Tuning a nanobody against DNA polymerase III subunit chi

The target is the chi subunit of DNA polymerase III from Gammaproteobacteria, a small component of the machinery that copies bacterial DNA. The binder is a nanobody, a single antibody domain with three variable loops, CDR1 to CDR3.

Target sequence: MKEVDFYILSKDDIGSTMMFVCKLSEKAYKMKKSISILTPNHDFSEKLSELLWGFKKESFLPNTIKISKKKECSNSISVTHNEDFLDNSDVLINLSDQDMDNCQSANRLIEIIPNNEELKKRARKKYKEYKESNYDVRSHNIK

Starting nanobody: EVQLVESGGGVVQPGGSLRLSCVASRIDISLIVMAWYRQTPGNQRDWLATISRRGITFYADSVKGRFTVSRDNAKNTVYLQMNSLRPEDTALYYCRDFYGDYWGQGTLVTVSS

The predicted pose of the binder on its target:
């Protein structure tokens, strides 16, 4: 059964979002999981990639920004703003407005929801749709 | 113990400029991602700007184009240059390790009309 986790953040700014995503990616990376991150735009992908590479003084999160459908095996973390460039991965982290409809092979989906009422309203709709599609859905409020 | 000491705050008129400094001790800032935040009474601290170890910067929309973060690793110091200040920029300003939990005492900026 596919799993979806919603993470509802306490802040709505991109700094807070990126910090949380870096911490979440580190956790999954240490568990030897491959990770795909779908971002809202290319500029976001570039900044997130920079933060992942320089995450902590003793910790690096090697990653590749995907700019084509061409499959590459250099790093276990991939970042892209275009869903068509997503790799098959163990974990998919969605930072975009796009619906992660049925075509994705990842067994675990993660929806990151900034503290914005419009985004939370859309997230509640997504939550219902995932439940209706027989996903195991969980929600977390992050302080 | 690690200490981050903010300074350079003061009273300034709208449209004015200030440069804040954040001096670190017992930690090498060349190894960490540094960030600036501000807080008004009764509110949460708001993220303003981040500078990576390589000097890549990014900003909150509210300050983009007016504020510039920089670092001088030789002096173990991070700066926030604030231009075109507005009354709504009145706040207590903090620096910190972006990923850390440690907060300094902050430095007060007052923009008075």
């Amino acid at each position: 059964m596919k799993e979806v986790d919603f993470y509802i953040l306490s802040k709505d700014d991109i700094g807070s979002t990126m910090m949380f995503v870096c911490k979440l990616s580190e956790k999954a990376y240490k568990m030897k999981k491959s990770i795909s991150i779908l971002t809202p735009n290319h500029d976001f992908s570039e900044k997130l990639s920079e933060l992942l590479w320089g995450f902590k003084k003793e910790s690096f999160l090697p990653n590749t920004i995907k700019i084509s459908k061409k499959k590459e095996c250099s790093n276990s973390i991939s970042v892209t703003h275009n869903e068509d460039f997503l790799d098959n991965s163990d974990v998919l982290i969605n930072l975009s407005d796009q619906d992660m409809d049925n075509c994705q092979s990842a067994n675990r989906l993660i929806e990151i929801i900034p503290n914005n009422e419009e985004l939370k309203k859309r997230a509640r709709k997504k939550y219902k749709e995932y439940k209706e599609s027989n996903y195991d859905v969980r929600s977390h409020n992050i302080k | 113990e690690v200490q981050l000491v903010e300074s350079g705050g003061g009273v300034v008129q709208p449209g004015g400029s200030l440069r804040l400094s954040c001096v670190a001790s017992r930690i090498d800032i060349s190894l960490i991602v540094m960030a600036w935040y501000r807080q008004t009474p009764g509110n949460q601290r708001d993220w303003l700007a981040t500078i990576s170890r390589r000097g890549i910067t990014f900003y909150a929309d509210s300050v983009k184009g007016r504020f510039t973060v920089s670092r001088d690793n030789a002096k173990n110091t991070v700066y926030l240059q604030m231009n075109s200040l507005r009354p709504e920029d009145t706040a207590l300003y903090y620096c910190r390790d972006f990923y850390g939990d440690y907060w300094g005492q902050g430095t007060l900026v007052t923009v008075s009309s």

The site is a mostly helical patch of the target. One stretch supplies I14, G15, M18, M19, C22 and K23, another supplies K47, E50, L51, G54 and F55, and loops add K11, D13, K56 and K57. At the start, the nanobody's CDR2 lies around target E50, CDR3 faces target M19, CDR1 reaches target K57, and the framework meets the region from target K11 to G15. Residues are numbered sequentially along each chain, not by an antibody scheme.

All structures and binding outcomes here are computed predictions, with no experiment behind them. Each candidate carries mutations in the nanobody and is compared with the baseline, the best design up to that point.

1. R53K and I56M change two CDR2 residues. R53 rests against target G54, and I56 against target E50. This candidate is expected to be a stronger binder, and it becomes the baseline. K53 keeps the G54 contact and hydrogen-bonds to the backbone of target G54 and K56, while M56 spreads across target K47, E50 and L51. Elsewhere, the nanobody's F58 gains contact with target I14, F98 reaches target L51, and Y99 hydrogen-bonds to the L51 backbone. Lysine may suit the exposed carbonyls, and flexible methionine may follow the helix better than branched isoleucine, but their contributions cannot be separated.

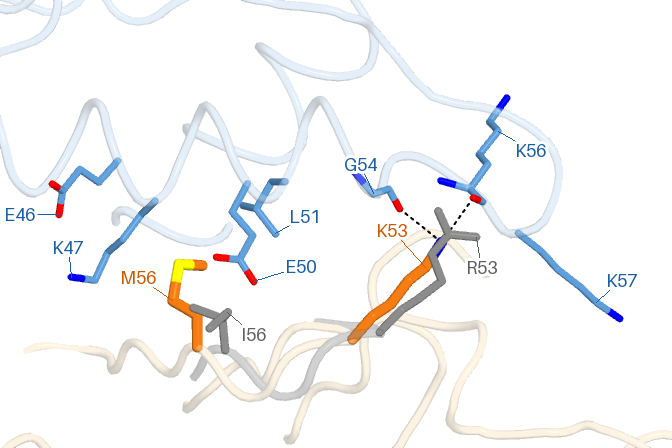
R53K and I56M near target K47, E50, L51, G54 and K56, with old side chains in gray, new ones in orange and target residues in blue. Here and below, any dashes link polar atoms that lie close in one sampled model; the description keeps to bonds found in a majority of the models.

2. L31Y replaces a CDR1 leucine that touches target K57, and Y59L replaces a CDR2 tyrosine that only grazes target I14. The result is expected to be a weaker binder, so the baseline stays. Y31 still meets K57, while L59 makes no lasting contact with the target. The larger ring at 31 finds no new partner, and the tyrosine at 59 may have helped support CDR2. These small contact changes do not show which mutation is responsible.

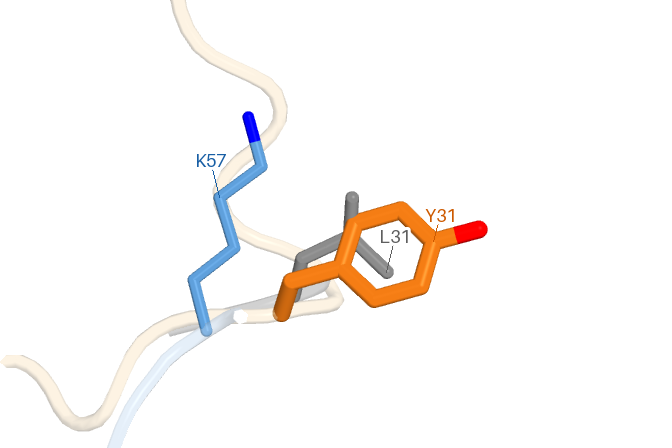
L31Y beside target K57.

3. F58L shrinks a CDR2 side chain that lies against target I14, M18, K47 and L51. A stronger binder is expected, and the mutation is carried forward. L58 retains M18 and K47 but gives up I14 and L51, so a tally of contacts would point the wrong way. Perhaps the rigid ring crowds this spot, whereas leucine stays hydrophobic and lets the surrounding surfaces settle together.

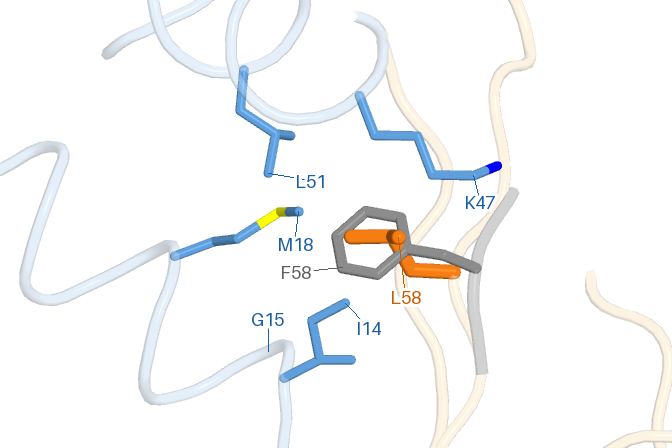
F58L among target I14, G15, M18, K47 and L51.

4. S52E alters a small CDR2 residue that sits against target E50 and hydrogen-bonds to it. The candidate is expected to be a much weaker binder and is dropped. No reliable bound arrangement emerges, so there are no new contacts to read. The likely problem is that a hydroxyl able to donate a hydrogen bond gives way to a longer, negatively charged side chain, right beside the target's own negative charge.

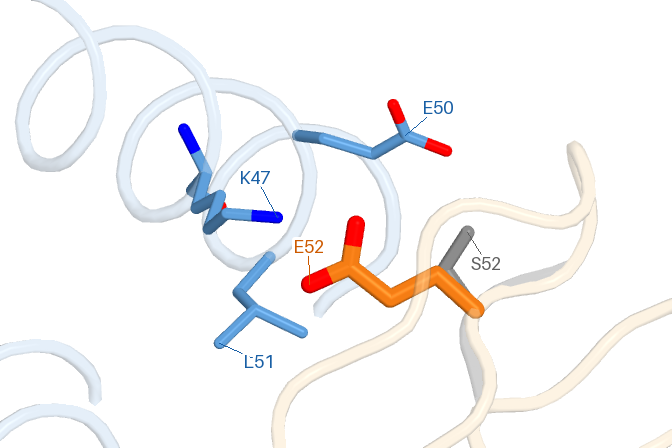
S52E laid onto the baseline's pose, with target K47, E50 and L51.

5. I32V shortens a CDR1 residue with no stable target contact, and L58F restores the ring where leucine touches target M18 and K47. Together they are expected to make a weaker binder, and neither is kept. V32 now meets target K57, and both F58 and the nanobody's V33 reach target L51. However, the nanobody's I27 loses K57 and its M56 loses L51. The ring may be displacing methionine, which would agree with candidate 3, although I32V could also contribute.

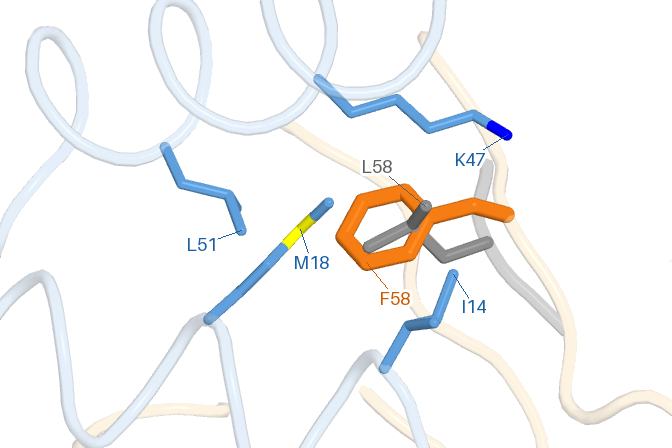
L58F with target I14, M18, K47 and L51.

6. M56L swaps the methionine that spans target K47, E50 and L51 for another hydrophobic residue. This too is expected to be a weaker binder, and M56 stays. L56 holds K47 and E50 but no longer reaches L51, which the original isoleucine also missed. Methionine's longer, unbranched chain probably gets to a hydrophobic surface that the branched residues cannot.

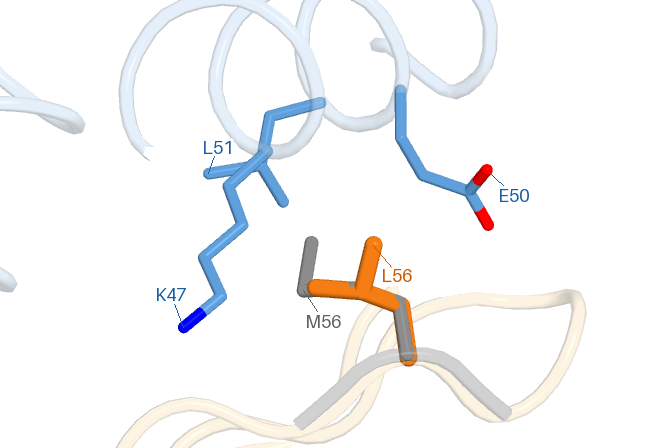
M56L facing target K47, E50 and L51.

7. I27M changes a residue in contact with target K57. It is paired with Y99I in CDR3, where tyrosine lies against target M19, C22, F55 and K56 and hydrogen-bonds to the backbone of L51. Binding is expected to be about the same, so the baseline is unchanged. M27 has no persistent contact. I99 keeps F55 and K56 and picks up target K23, but loses M19, C22 and the hydrogen bond, while the nanobody's V33 gains target L51. Gains and losses may cancel, and the tyrosine's hydrogen bond appears dispensable.

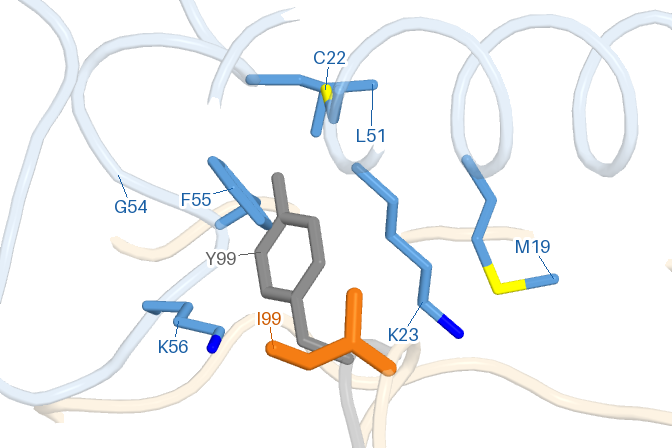
Y99I near target M19, C22, K23, L51, F55 and K56.

8. Y99F removes only the hydroxyl from that same tyrosine, with its L51 hydrogen bond and its contacts to target M19, C22, F55 and K56. The candidate is expected to be a stronger binder and becomes the new baseline. F99 stays against M19, C22 and F55, without the hydrogen bond or the K56 contact. The nanobody's V33 gains target L51, and its I27 loses target K57. A plausible reading is that this hydrophobic patch prefers a plain ring, because the hydrogen bond does not repay the cost of stripping water from the hydroxyl.

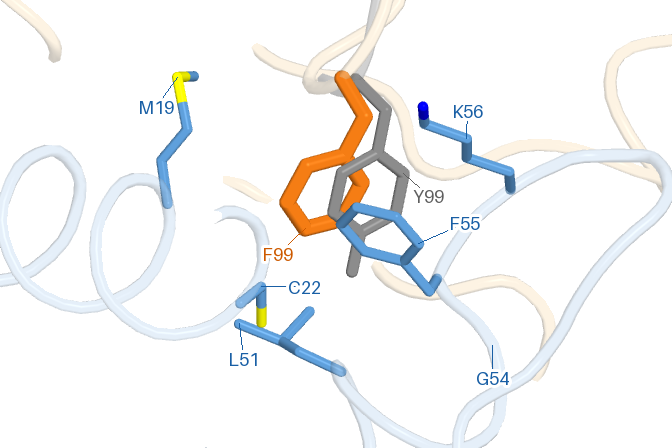
Y99F near target M19, C22, L51, F55 and K56.

9. L58R puts arginine in place of the leucine that contacts target M18 and K47. A much weaker binder is expected, and L58 remains. The complex cannot be modelled with confidence. Arginine would bring a long, positively charged side chain next to a hydrophobic methionine and a positive lysine, so crowding, charge burial and repulsion are all possible causes.

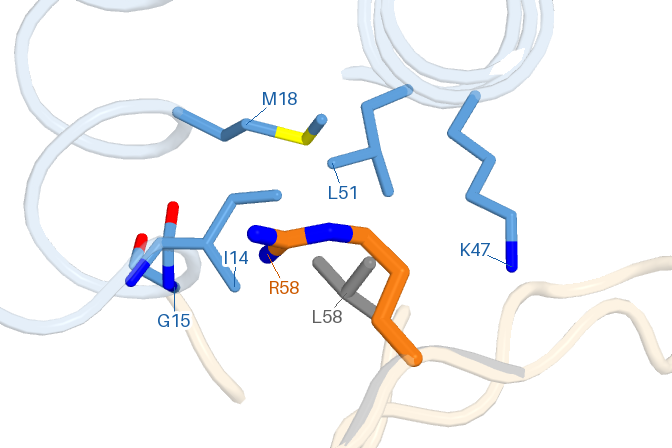
L58R superimposed on the baseline's pose, with target I14, M18, K47 and L51.

10. L31E places an acid where leucine touches target K57, and L58A trims the side chain that meets target M18 and K47. The pair is expected to give a much weaker binder and is set aside. Again there is no dependable pose. Alanine probably leaves a gap at 58, and any attraction between E31 and target K57 fails to rescue the candidate. The glutamate could itself be harmful, since it is not tried alone.

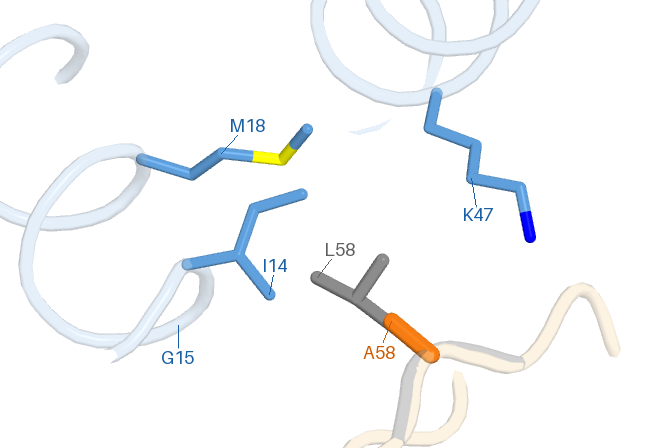
L58A placed on the baseline's pose, with target I14, G15, M18 and K47.

11. K53R and R54W change neighbors in CDR2. K53 touches target G54 and hydrogen-bonds to the backbone of target K56, while R54 forms a salt bridge with target E50. Little change in binding is expected, and the baseline holds. R53 keeps G54 without the hydrogen bond, and the nanobody's I32 loses target K57. The new W54 lies across target E50, W53 and G54. Its broad ring may make up for the lost polar interactions, suggesting that the salt bridge can be replaced.

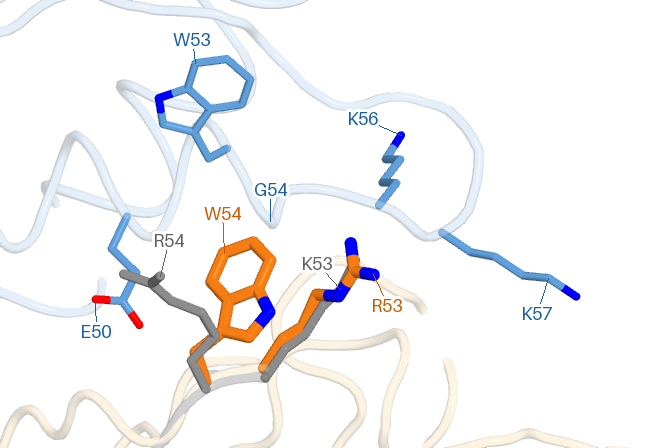
K53R and R54W beside target E50, W53, G54, K56 and K57.

12. T57D changes a CDR2 residue whose backbone hydrogen-bonds to target K47. The candidate is expected to bind about as well as the baseline and is not adopted. D57 makes the same bond. Because that interaction uses the main chain, the side chain probably matters little, and the added negative charge forms no salt bridge.

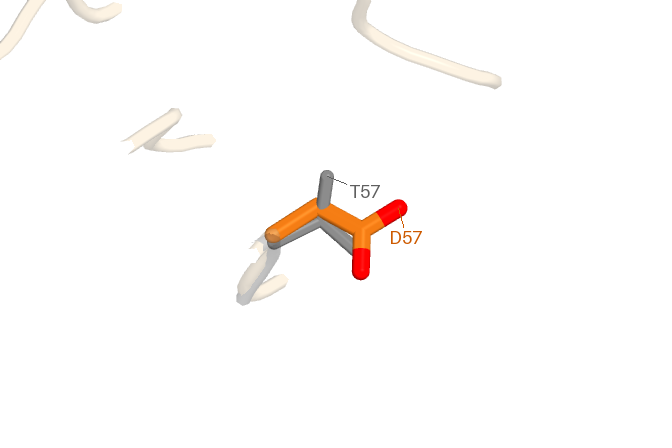
T57D, with no target residue close enough to be drawn.

13. I32W enlarges a CDR1 residue that, in the current baseline, touches target K57. The expected binding is essentially unchanged, so I32 stays. W32 meets that same lysine and nothing more. This edge of the interface seems to have room for bulk but no pocket to reward it.

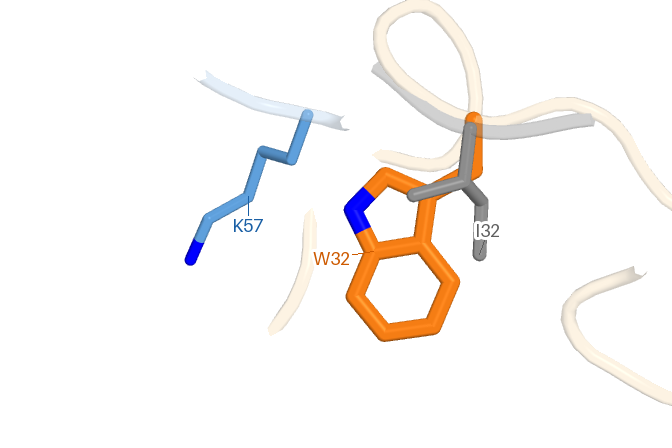
I32W next to target K57.

14. R54N replaces the arginine that forms a salt bridge with target E50, and Y59A replaces the tyrosine that brushes target I14. The candidate is expected to be a weaker binder and is discarded. N54 still touches E50 but cannot pair charges with it, and A59 has no sustained contact. Unlike tryptophan, asparagine offers little surface in compensation. Losing Y59 may matter as well, since candidate 2 also lacks it.

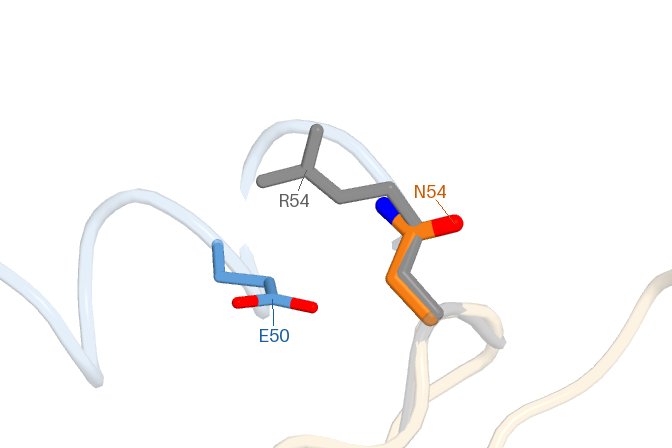
R54N beside target E50.

15. R54L and M56R move an arginine along CDR2. In the baseline, R54 pairs with target E50 and M56 covers target K47, E50 and L51. A much weaker binder is expected, and both original residues stay. L54 merely touches E50. R56 forms salt bridges with target E46 and E50 and keeps K47, but L51 is lost, as is the backbone hydrogen bond from the nanobody's T57 to target K47. The new charge pairs apparently cannot offset the disturbed fit, though the blame may be shared between the mutations.

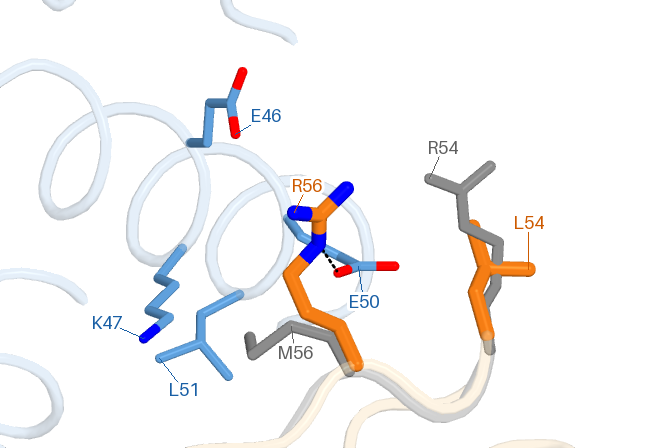
M56R and R54L along target E46, K47, E50 and L51.

16. F98L reduces a CDR3 ring that rests on target G15 and M19. This candidate is expected to be a much weaker binder, so F98 is retained. L98 keeps M19 but loses G15. Glycine has no side chain and leaves a flat patch on the helix, which a ring can probably cover better than leucine. The substitution that helps at 58 is therefore costly at 98.

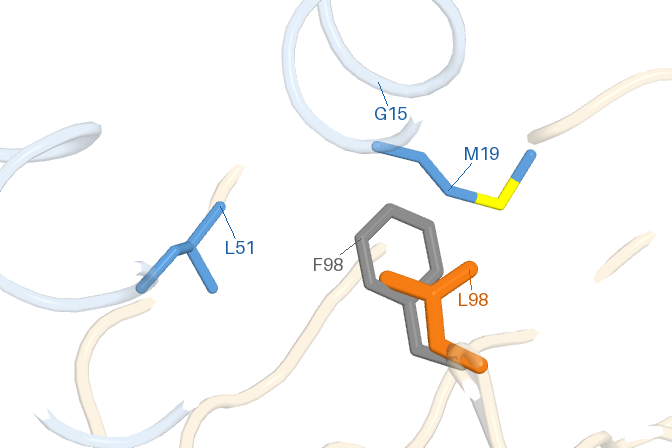
F98L near target G15, M19 and L51.

The best design overall is candidate 8, which combines R53K, I56M, F58L and Y99F. It is expected to be a much stronger binder than the starting nanobody, and its interface is predicted with confidence.

Final nanobody: EVQLVESGGGVVQPGGSLRLSCVASRIDISLIVMAWYRQTPGNQRDWLATISKRGMTLYADSVKGRFTVSRDNAKNTVYLQMNSLRPEDTALYYCRDFFGDYWGQGTLVTVSS

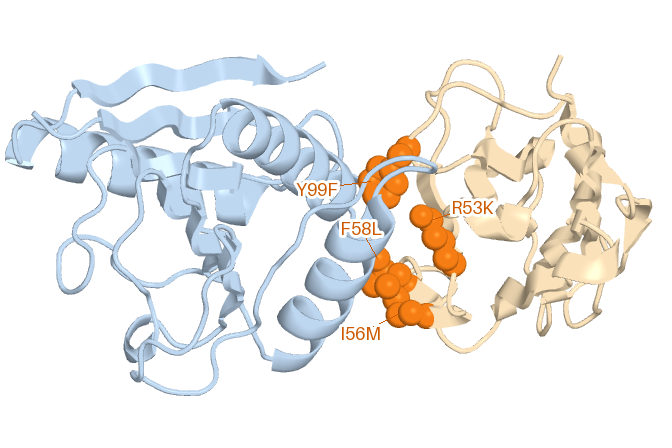
The whole final complex, with the target in pale blue, the nanobody in pale orange and the side chains that differ from the start as orange spheres.

Against this target, the predictions favor a closely fitted hydrophobic core supplied by CDR2 and CDR3. Position 98 wants a ring over target G15 and M19, and 99 does best with phenylalanine against target M19, C22 and F55. Position 58 prefers a medium-sized aliphatic residue by target M18 and K47, and 56 prefers methionine, which reaches target L51.

Around that core, the predictions favor a small hydrogen-bond donor at 52 and arginine at 54, both facing target E50, with lysine at 53 near the target backbone. Tryptophan at 54 is tolerated when paired with R53. Positions 32 and 57 accept larger or charged replacements, respectively, without benefit, while Y59 is safer left alone. The framework residues Q44 to W47 meet target K11 and D13 to G15 in the final model, but are never varied.

The changes predicted to be worth avoiding are an acid at 52, arginine or a ring at 58, and leucine at 56 or 98. Alanine at 58 and arginine at 56 are also suspect, although each is tried only alongside another mutation. On this surface, the modelled fit of a side chain is a better guide than the number of contacts or salt bridges it makes.